A lone tryptophan marked the binding site, set among the strands and loops of the target, a bacterial cupin domain-containing protein. The binder was a 93-residue miniprotein. All structures and shifts in binding came from computation, not experiment.

Target sequence: MYNYGRQSVYRTFPNEIEHANRFDSFCSSNNDRRISLTDYGPKPFVVNINEATKQNNTYRTALWTGTHLQVTLMSLNVGEDIGLEVHSNVDQLLRIEQGQEIIQMGKNKDNLNFKRNVYDDYSIMLPAGTWHNLTNTGNIPLK

Starting binder: GFRVNKPADGKSLFLHLPFESEKNFKKVLEYLKKNPNVKIRDTGPQEKKGKTYFMVSFIAKAGAKEIVEFIAKYMPKEEAEELKREVEELLSQ

The two are predicted to dock like this:
Amino acid sequence: MYNYGRQSVYRTFPNEIEHANRFDSFCSSNNDRRISLTDYGPKPFVVNINEATKQNNTYRTALWTGTHLQVTLMSLNVGEDIGLEVHSNVDQLLRIEQGQEIIQMGKNKDNLNFKRNVYDDYSIMLPAGTWHNLTNTGNIPLK
Amino acid sequence: GFRVNKPADGKSLFLHLPFESEKNFKKVLEYLKKNPNVKIRDTGPQEKKGKTYFMVSFIAKAGAKEIVEFIAKYMPKEEAEELKREVEELLSQ
Repeated sequence: MYNYGRQSVYRTFPNEIEHANRFDSFCSSNNDRRISLTDYGPKPFVVNINEATKQNNTYRTALWTGTHLQVTLMSLNVGEDIGLEVHSNVDQLLRIEQGQEIIQMGKNKDNLNFKRNVYDDYSIMLPAGTWHNLTNTGNIPLK
Repeated sequence: GFRVNKPADGKSLFLHLPFESEKNFKKVLEYLKKNPNVKIRDTGPQEKKGKTYFMVSFIAKAGAKEIVEFIAKYMPKEEAEELKREVEELLSQ
């Protein structure tokens, strides 16, 4: 069973049950853990997700896709949200590696009554069928 | 917008496709359900800026070109052409 969802705001961990996730320049390689941002699935893969997602400047890029899990990396500009959505078939885990956001969740798109501020190192568990939206409420890009 | 990427196995493509037309979405979904080279991952509506999109995410284990040719019939022409180009580029890598 997967502990990770497909959704991310900074770092994402895709999921599904069977039927079923950038700098250098200056001193160039102060971060020797830089990797190419490409889809490494479905083979076994180990990564420092914090470092990987900080390299990502796109809204969403896939890092690892398998049959039962997808990990994507996301970056949201200040004030940007992912859009109100629901995933019918998958639980999701969203992990925040950098930023300040608000997550809104609910059973109905018209009543998102579960609201929380989230920050670096927070994780958000989203059961299948949960309407949600995540918004960057900070002053730096969300990673 | 649609998302497409190629996992490292070299043959599969992941696709995430939005449809504004529920009728077109259902036709594509039925095709995908019947295709033995497709593993459907998820569906679910998304609302952004007042518009509703019907979303499907799937893995095409093989035959992505043929699958995309079918799906293109149910997408706006410009978006369909862009999807075809991106898939072709990924398959050539």

The binder's third strand ran along the target's Asp81 to Val90, while its first strand and an adjoining loop met the target's Asp39 to Pro42 and Arg60 to Thr65. Each mutant was built from, and compared with, the best design so far, called the reference.

The first mutation was p.Lys48Phe. The binder's third-strand lysine had hydrogen-bonded to the target's Asp81 backbone and rested on Gly83. Swapping in phenylalanine gave a weaker predicted binder, with no reliable pose. The ring's inability to donate that bond may have been responsible.

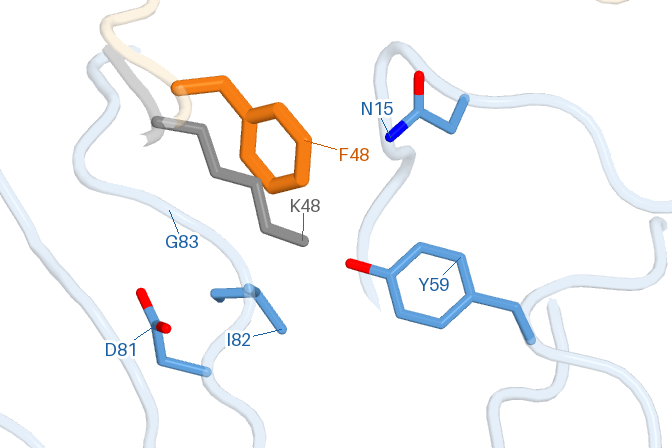
Position 48 in p.Lys48Phe near the target's Asp81 and Gly83, with the old side chain gray, the new one orange and target residues blue. In every panel, a dashed line is a polar contact in that particular model; only those that persist from model to model count as bonds in the text.

In the first strand, p.Arg3Phe replaced an arginine lying against the target's Arg60. Should the binder carry it, the prediction ran, affinity would rise, and this mutant became the reference. The ring covered the target's Arg60, Thr61 and Ala62, probably exchanging charge repulsion for useful packing.

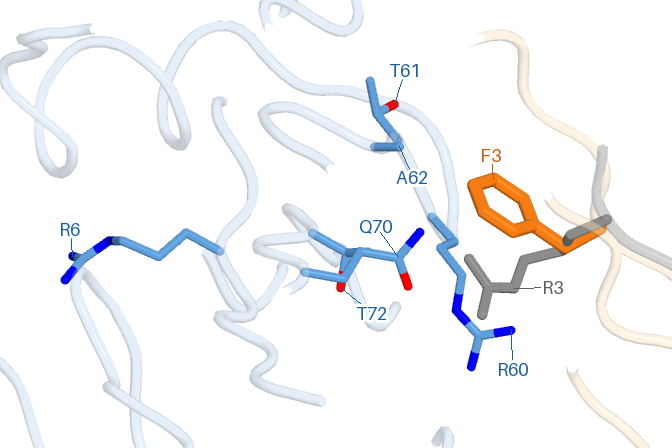
The p.Arg3Phe site with the target's Arg60, Thr61 and Ala62.

Next, p.Gly44Lys, p.Pro45Lys, p.Gln46Arg and p.Lys48Thr came together. On the target, the glycine had grazed Val86 and Ser88, the proline had met Val86 and Trp131, the glutamine had bonded to Ile82 and Glu85, and the lysine to Asp81. The set likely disfavored complex formation, and heavily. No dependable pose emerged, and blame could not be apportioned from this mutant alone.

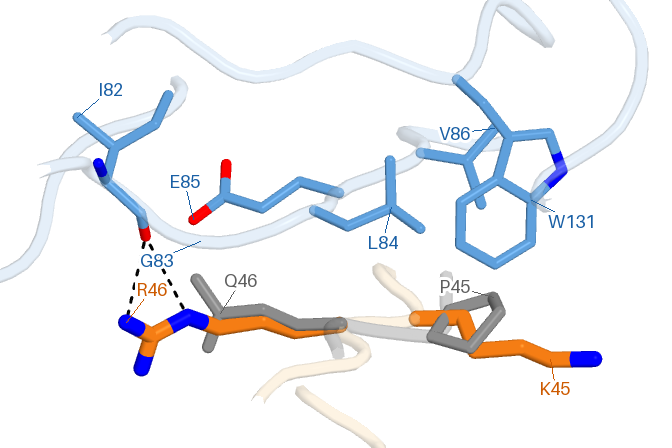
The p.Gln46Arg and p.Pro45Lys sites with the target's Glu85, Val86 and Trp131.

With p.Gln46Leu, the binder gave up a glutamine hydrogen-bonded to the target's Glu85 and Ile82 backbone. When modeled, it appeared to leave binding unaffected. Leucine still lay against the target's Gly83 and Glu85, suggesting that packing could stand in for those bonds.

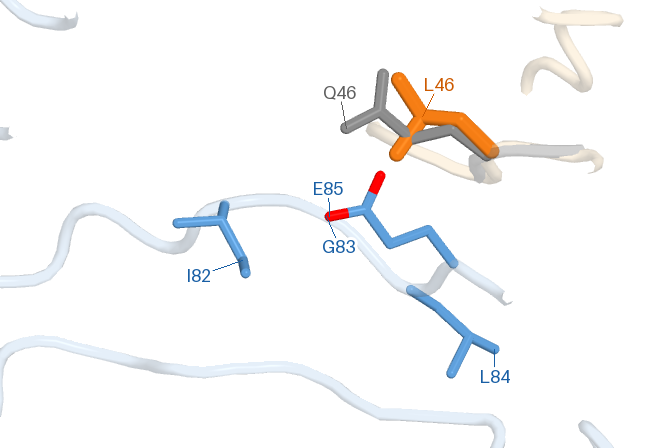
The p.Gln46Leu site beside the target's Gly83 and Glu85.

Then p.Gly44Lys was tried alone, where glycine had skimmed the target's Val86 and Ser88. Swapping in lysine left a far weaker predicted binder that lacked a credible pose. A long, charged side chain probably did not fit there, which could suffice to explain the earlier combined mutant.

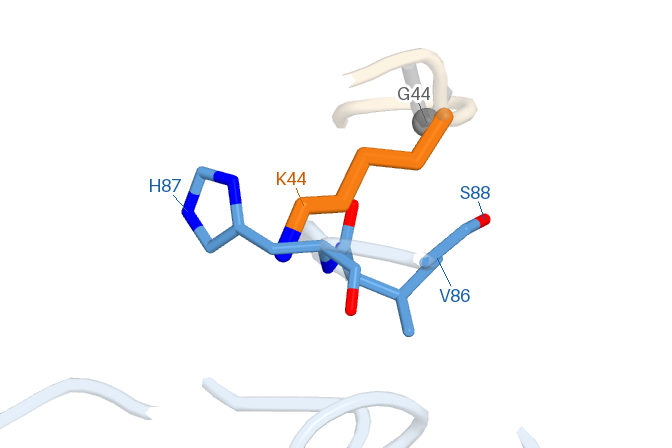
The p.Gly44Lys mutant laid onto the earlier pose, by the target's Val86, His87 and Ser88.

The mutation p.Arg41Phe removed a third-strand hydrogen bond to the target's Thr67 backbone. With it, affinity was expected to hold steady. The ring only brushed the target's Gly66, Thr67, Asn89 and Val90, so the arginine's bond seemed dispensable.

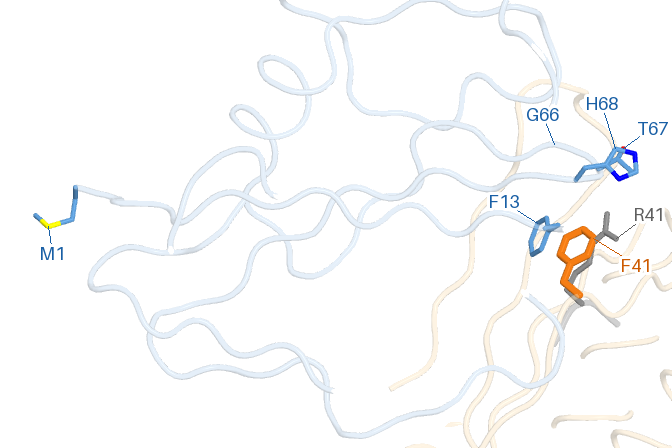
The p.Arg41Phe site near the target's Gly66 and Thr67.

In the second strand, p.Phe14Leu replaced a ring resting on the target's Gln70. It likely disfavored complex formation. Leucine kept that contact, and the binder's Arg41 gained a bond to the target's Gly66 backbone, so the contacts offered no explanation. Perhaps the broader ring filled the space better.

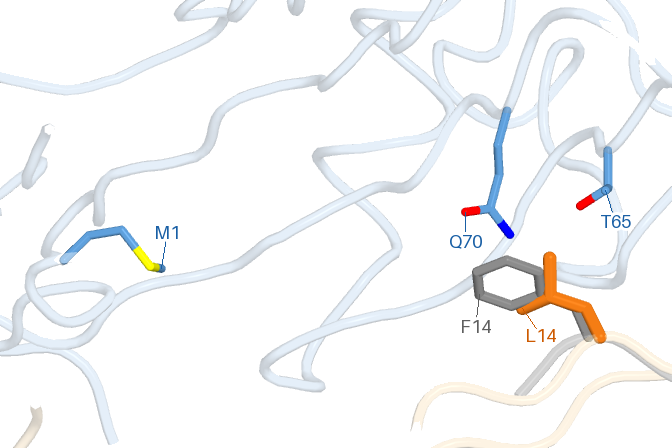
The p.Phe14Leu site with the target's Thr65 and Gln70.

The threonine altered by p.Thr43Val had bonded through its backbone to the target's Ser88 and Asn89. In the model, binding appeared unaffected. Valine preserved those bonds, implying that the hydroxyl mattered little.

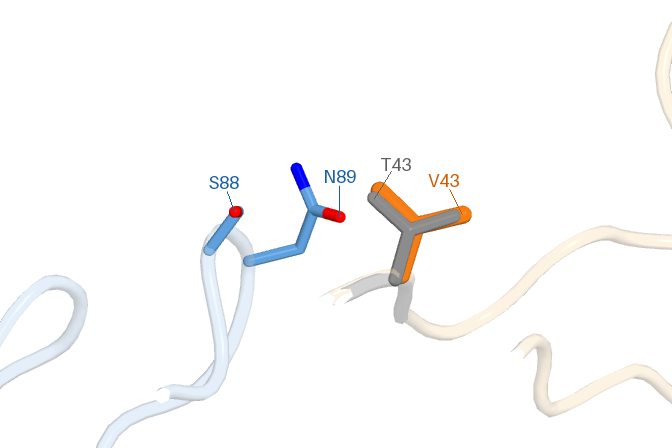
The p.Thr43Val site alongside the target's Ser88 and Asn89.

Further along, p.Pro45Met changed a proline that shared a backbone bond with the target's Val86 and nestled against Val86 and Trp131. Swapping in methionine produced a stronger predicted binder and a new reference. The backbone bond and Trp131 contact survived, although packing on Val86 lapsed, as did that of the binder's Lys48 on the target's Ile82. A flexible, sulfur-bearing chain may have suited the indole ring better.

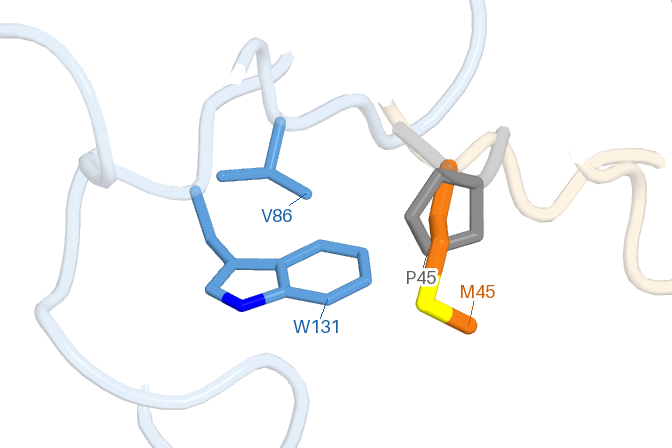
The p.Pro45Met site with the target's Val86 and Trp131.

In the loop, p.Asp9Asn neutralized an aspartate leaning on the target's Pro42. Should the binder carry it, predicted affinity would stay level. Asparagine merely grazed the target's Gly41, so neither the charge nor the former contact seemed important.

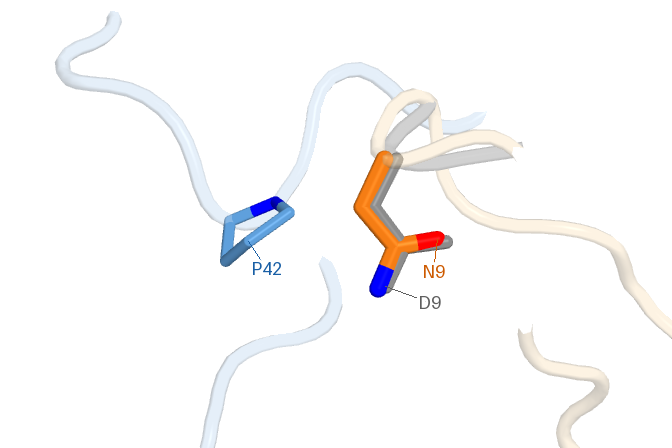
The p.Asp9Asn site near the target's Pro42.

The mutation p.Thr43Ser revisited the threonine whose backbone held the target's Ser88 and Asn89. It likely worked against complex formation. Yet serine kept those bonds and added another to Asn89. Since valine had been tolerated, the likely requirement was a beta-branched side chain, which favors an extended strand.

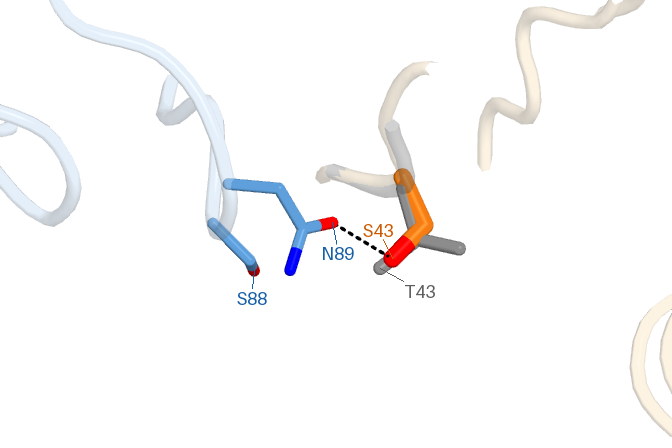
The p.Thr43Ser site beside the target's Ser88 and Asn89.

Back in the first strand, p.Asn5Thr replaced an asparagine that bonded to the target's Asp39 and touched Ala62. Modeled binding was enhanced, and the mutant became the reference. Threonine kept these contacts, while the binder's Phe3 reached the target's Thr72 and its Phe14 reached Thr65. Branching may have steadied this strand too.

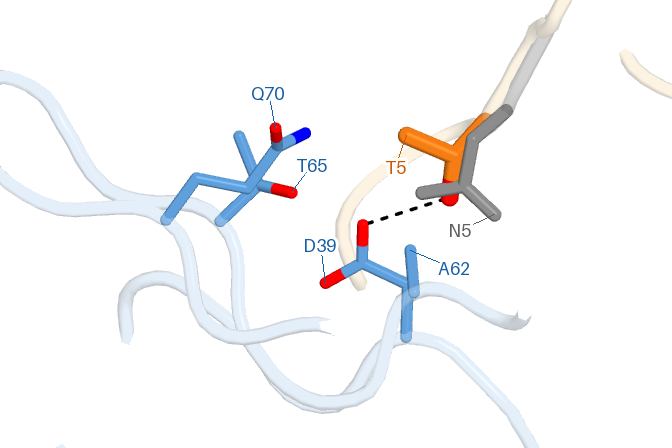
The p.Asn5Thr site with the target's Asp39 and Ala62.

Another mutant combined p.Phe3Tyr, p.Thr5Asp, p.His16Met and p.Glu47Gly. On the target, the phenylalanine had covered Arg60 to Ala62 and Thr72, the threonine had bonded to Asp39, the histidine had skimmed Arg60, and the glutamate had paired backbones with Leu84 and formed a salt bridge to Lys109. Swapping in all four gave a far weaker predicted binder. The pose shifted, with the tyrosine now bonding to the target's Asp39 and Thr65. The new aspartate lay near Asp39's like charge, and the salt bridge vanished. Either could have hurt, but no mutation was isolated.

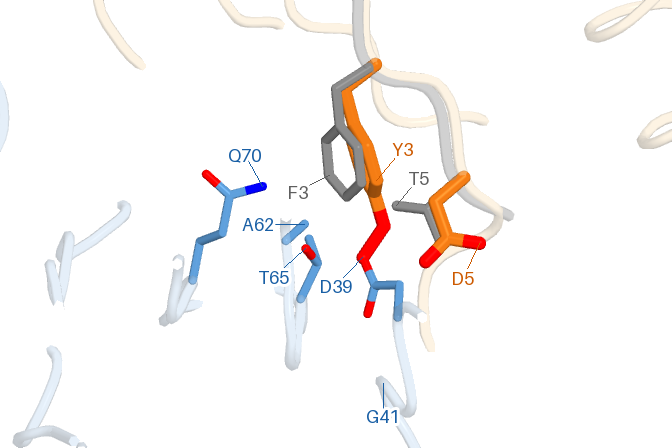
The p.Phe3Tyr and p.Thr5Asp sites, with the old binder laid onto the new pose, near the target's Asp39, Ala62 and Thr65.

Then came p.Ala8Leu, p.Asp9Asn, p.Lys39Leu and p.Gly44Ala. On the target, the alanine had paired backbones with Asp39 and Gly41 and touched Tyr40, the aspartate had met Pro42, and the glycine had skimmed Val86 to Ser88; the lysine had no lasting partner. With this set, affinity was predicted to rise, making it the reference. The binder's Leu8 kept alanine's contacts, while its Asn9 bonded to the target's Tyr40 and Gly41 backbones and touched Lys43. Its Leu39 brushed the target's Thr67, its Ala44 settled against His87, and its Thr43 gained a bond to Ser88. A snugger fit was plausible, but no single mutation earned the credit, and p.Asp9Asn alone had earlier been neutral.

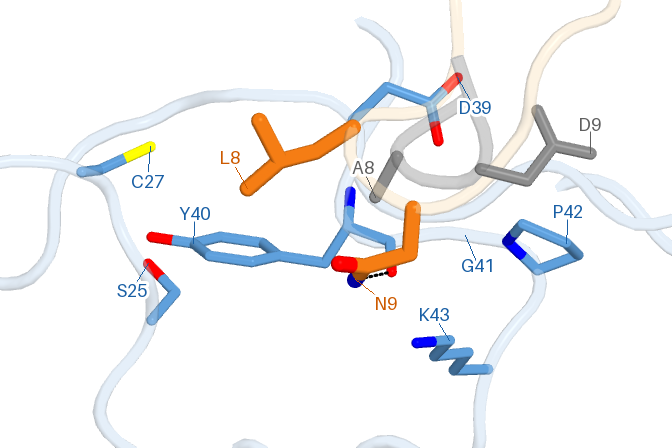
The p.Ala8Leu and p.Asp9Asn sites along the target's Asp39 to Lys43.

The next mutant joined p.Leu8Ile, p.Asp42Ser, p.Glu47Lys and p.Met55Tyr. On the target, the leucine had engaged Asp39 to Gly41, the aspartate had bonded to His87, Ser88 and Asn89, and the glutamate had paired with Lys109; the methionine made no stable contact. Together they likely disfavored complex formation. Isoleucine lost the bond to the target's Gly41, serine retained only packing on Val90, lysine faced the positive Lys109, and tyrosine found no partner. The lost polar interactions probably shared the cost.

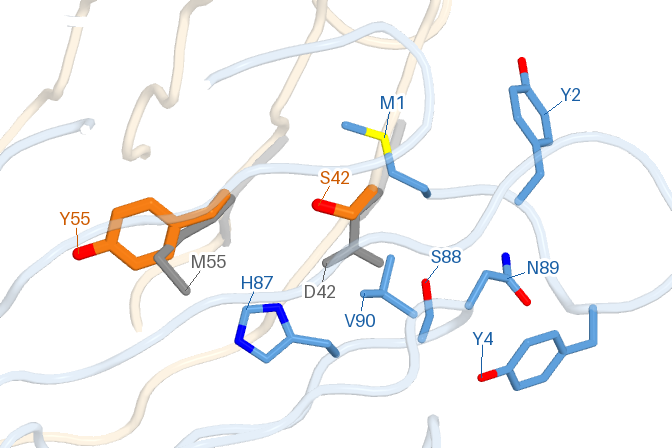
The p.Asp42Ser and p.Met55Tyr sites, with the target's His87 to Val90.

In p.Thr5Lys, p.Pro7Arg, p.Arg41Ile and p.Asp42Ala, both arms of the interface changed. On the target, the threonine had bonded to Asp39, the proline had rested on Asp39, Gly41 and Thr65, the arginine had bonded to Thr67, and the aspartate to His87 through Asn89. Modeled binding appeared severely impaired, and no trustworthy pose remained. Crowding by long side chains and loss of the aspartate's bonds were possible causes, neither tested alone.

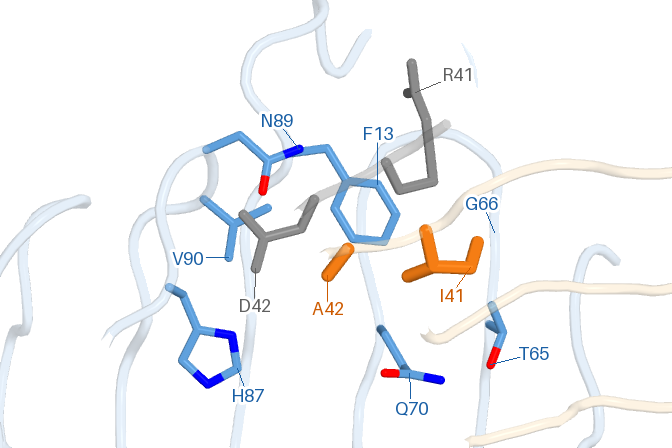
The p.Arg41Ile and p.Asp42Ala sites near the target's Gly66, His87 and Asn89.

The mutation p.Gly10Ala changed a loop glycine that lightly touched the target's Gly41 and Pro42. Swapping in alanine left predicted binding much like the reference's, so it was not retained. The methyl group met Pro42, apparently to little effect.

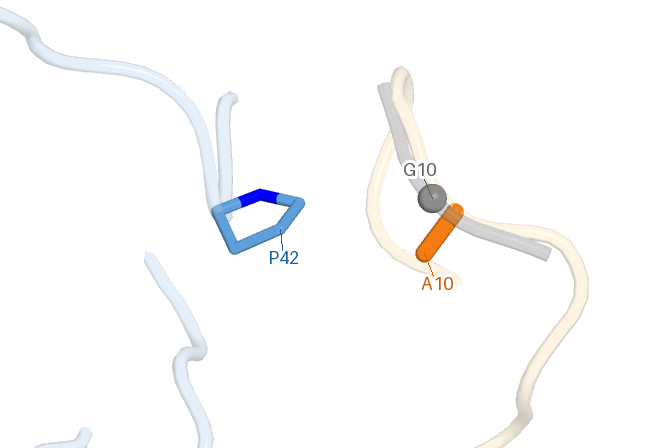
The p.Gly10Ala site next to the target's Pro42.

The best design therefore carried p.Arg3Phe, p.Asn5Thr, p.Ala8Leu, p.Asp9Asn, p.Lys39Leu, p.Gly44Ala and p.Pro45Met. It was predicted to bind far better than the starting binder, through a confidently modeled interface.

Final binder: GFFVTKPLNGKSLFLHLPFESEKNFKKVLEYLKKNPNVLIRDTAMQEKKGKTYFMVSFIAKAGAKEIVEFIAKYMPKEEAEELKREVEELLSQ

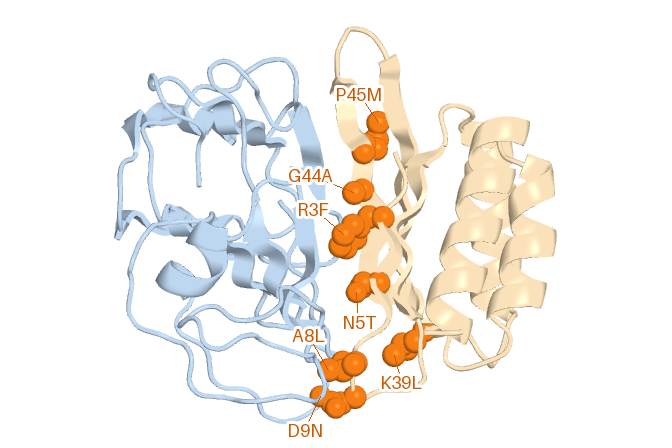
The whole final complex, with the target pale blue, the binder pale orange and side chains differing from the start as orange spheres.

The predictions favored a binder strand paired with the target's Leu84, Val86 and Ser88, carrying a beta-branched residue at binder position 43, a small one at 44, methionine at 45 against the target's Trp131, and lysine at 48. Asp42 and Glu47 of the binder seemed worth keeping for the target's His87 and Lys109, though both were changed only in combinations. On the other arm, the models preferred phenylalanine at binder positions 3 and 14, threonine at 5, and a loop bonded to the target's Asp39 to Gly41. Binder positions 10, 41 and 46 tolerated the substitutions tried. The predictions argued against lysine at 44, phenylalanine at 48, serine at 43, leucine at 14 and, more tentatively, like charges facing the target's Arg60, Asp39 or Lys109.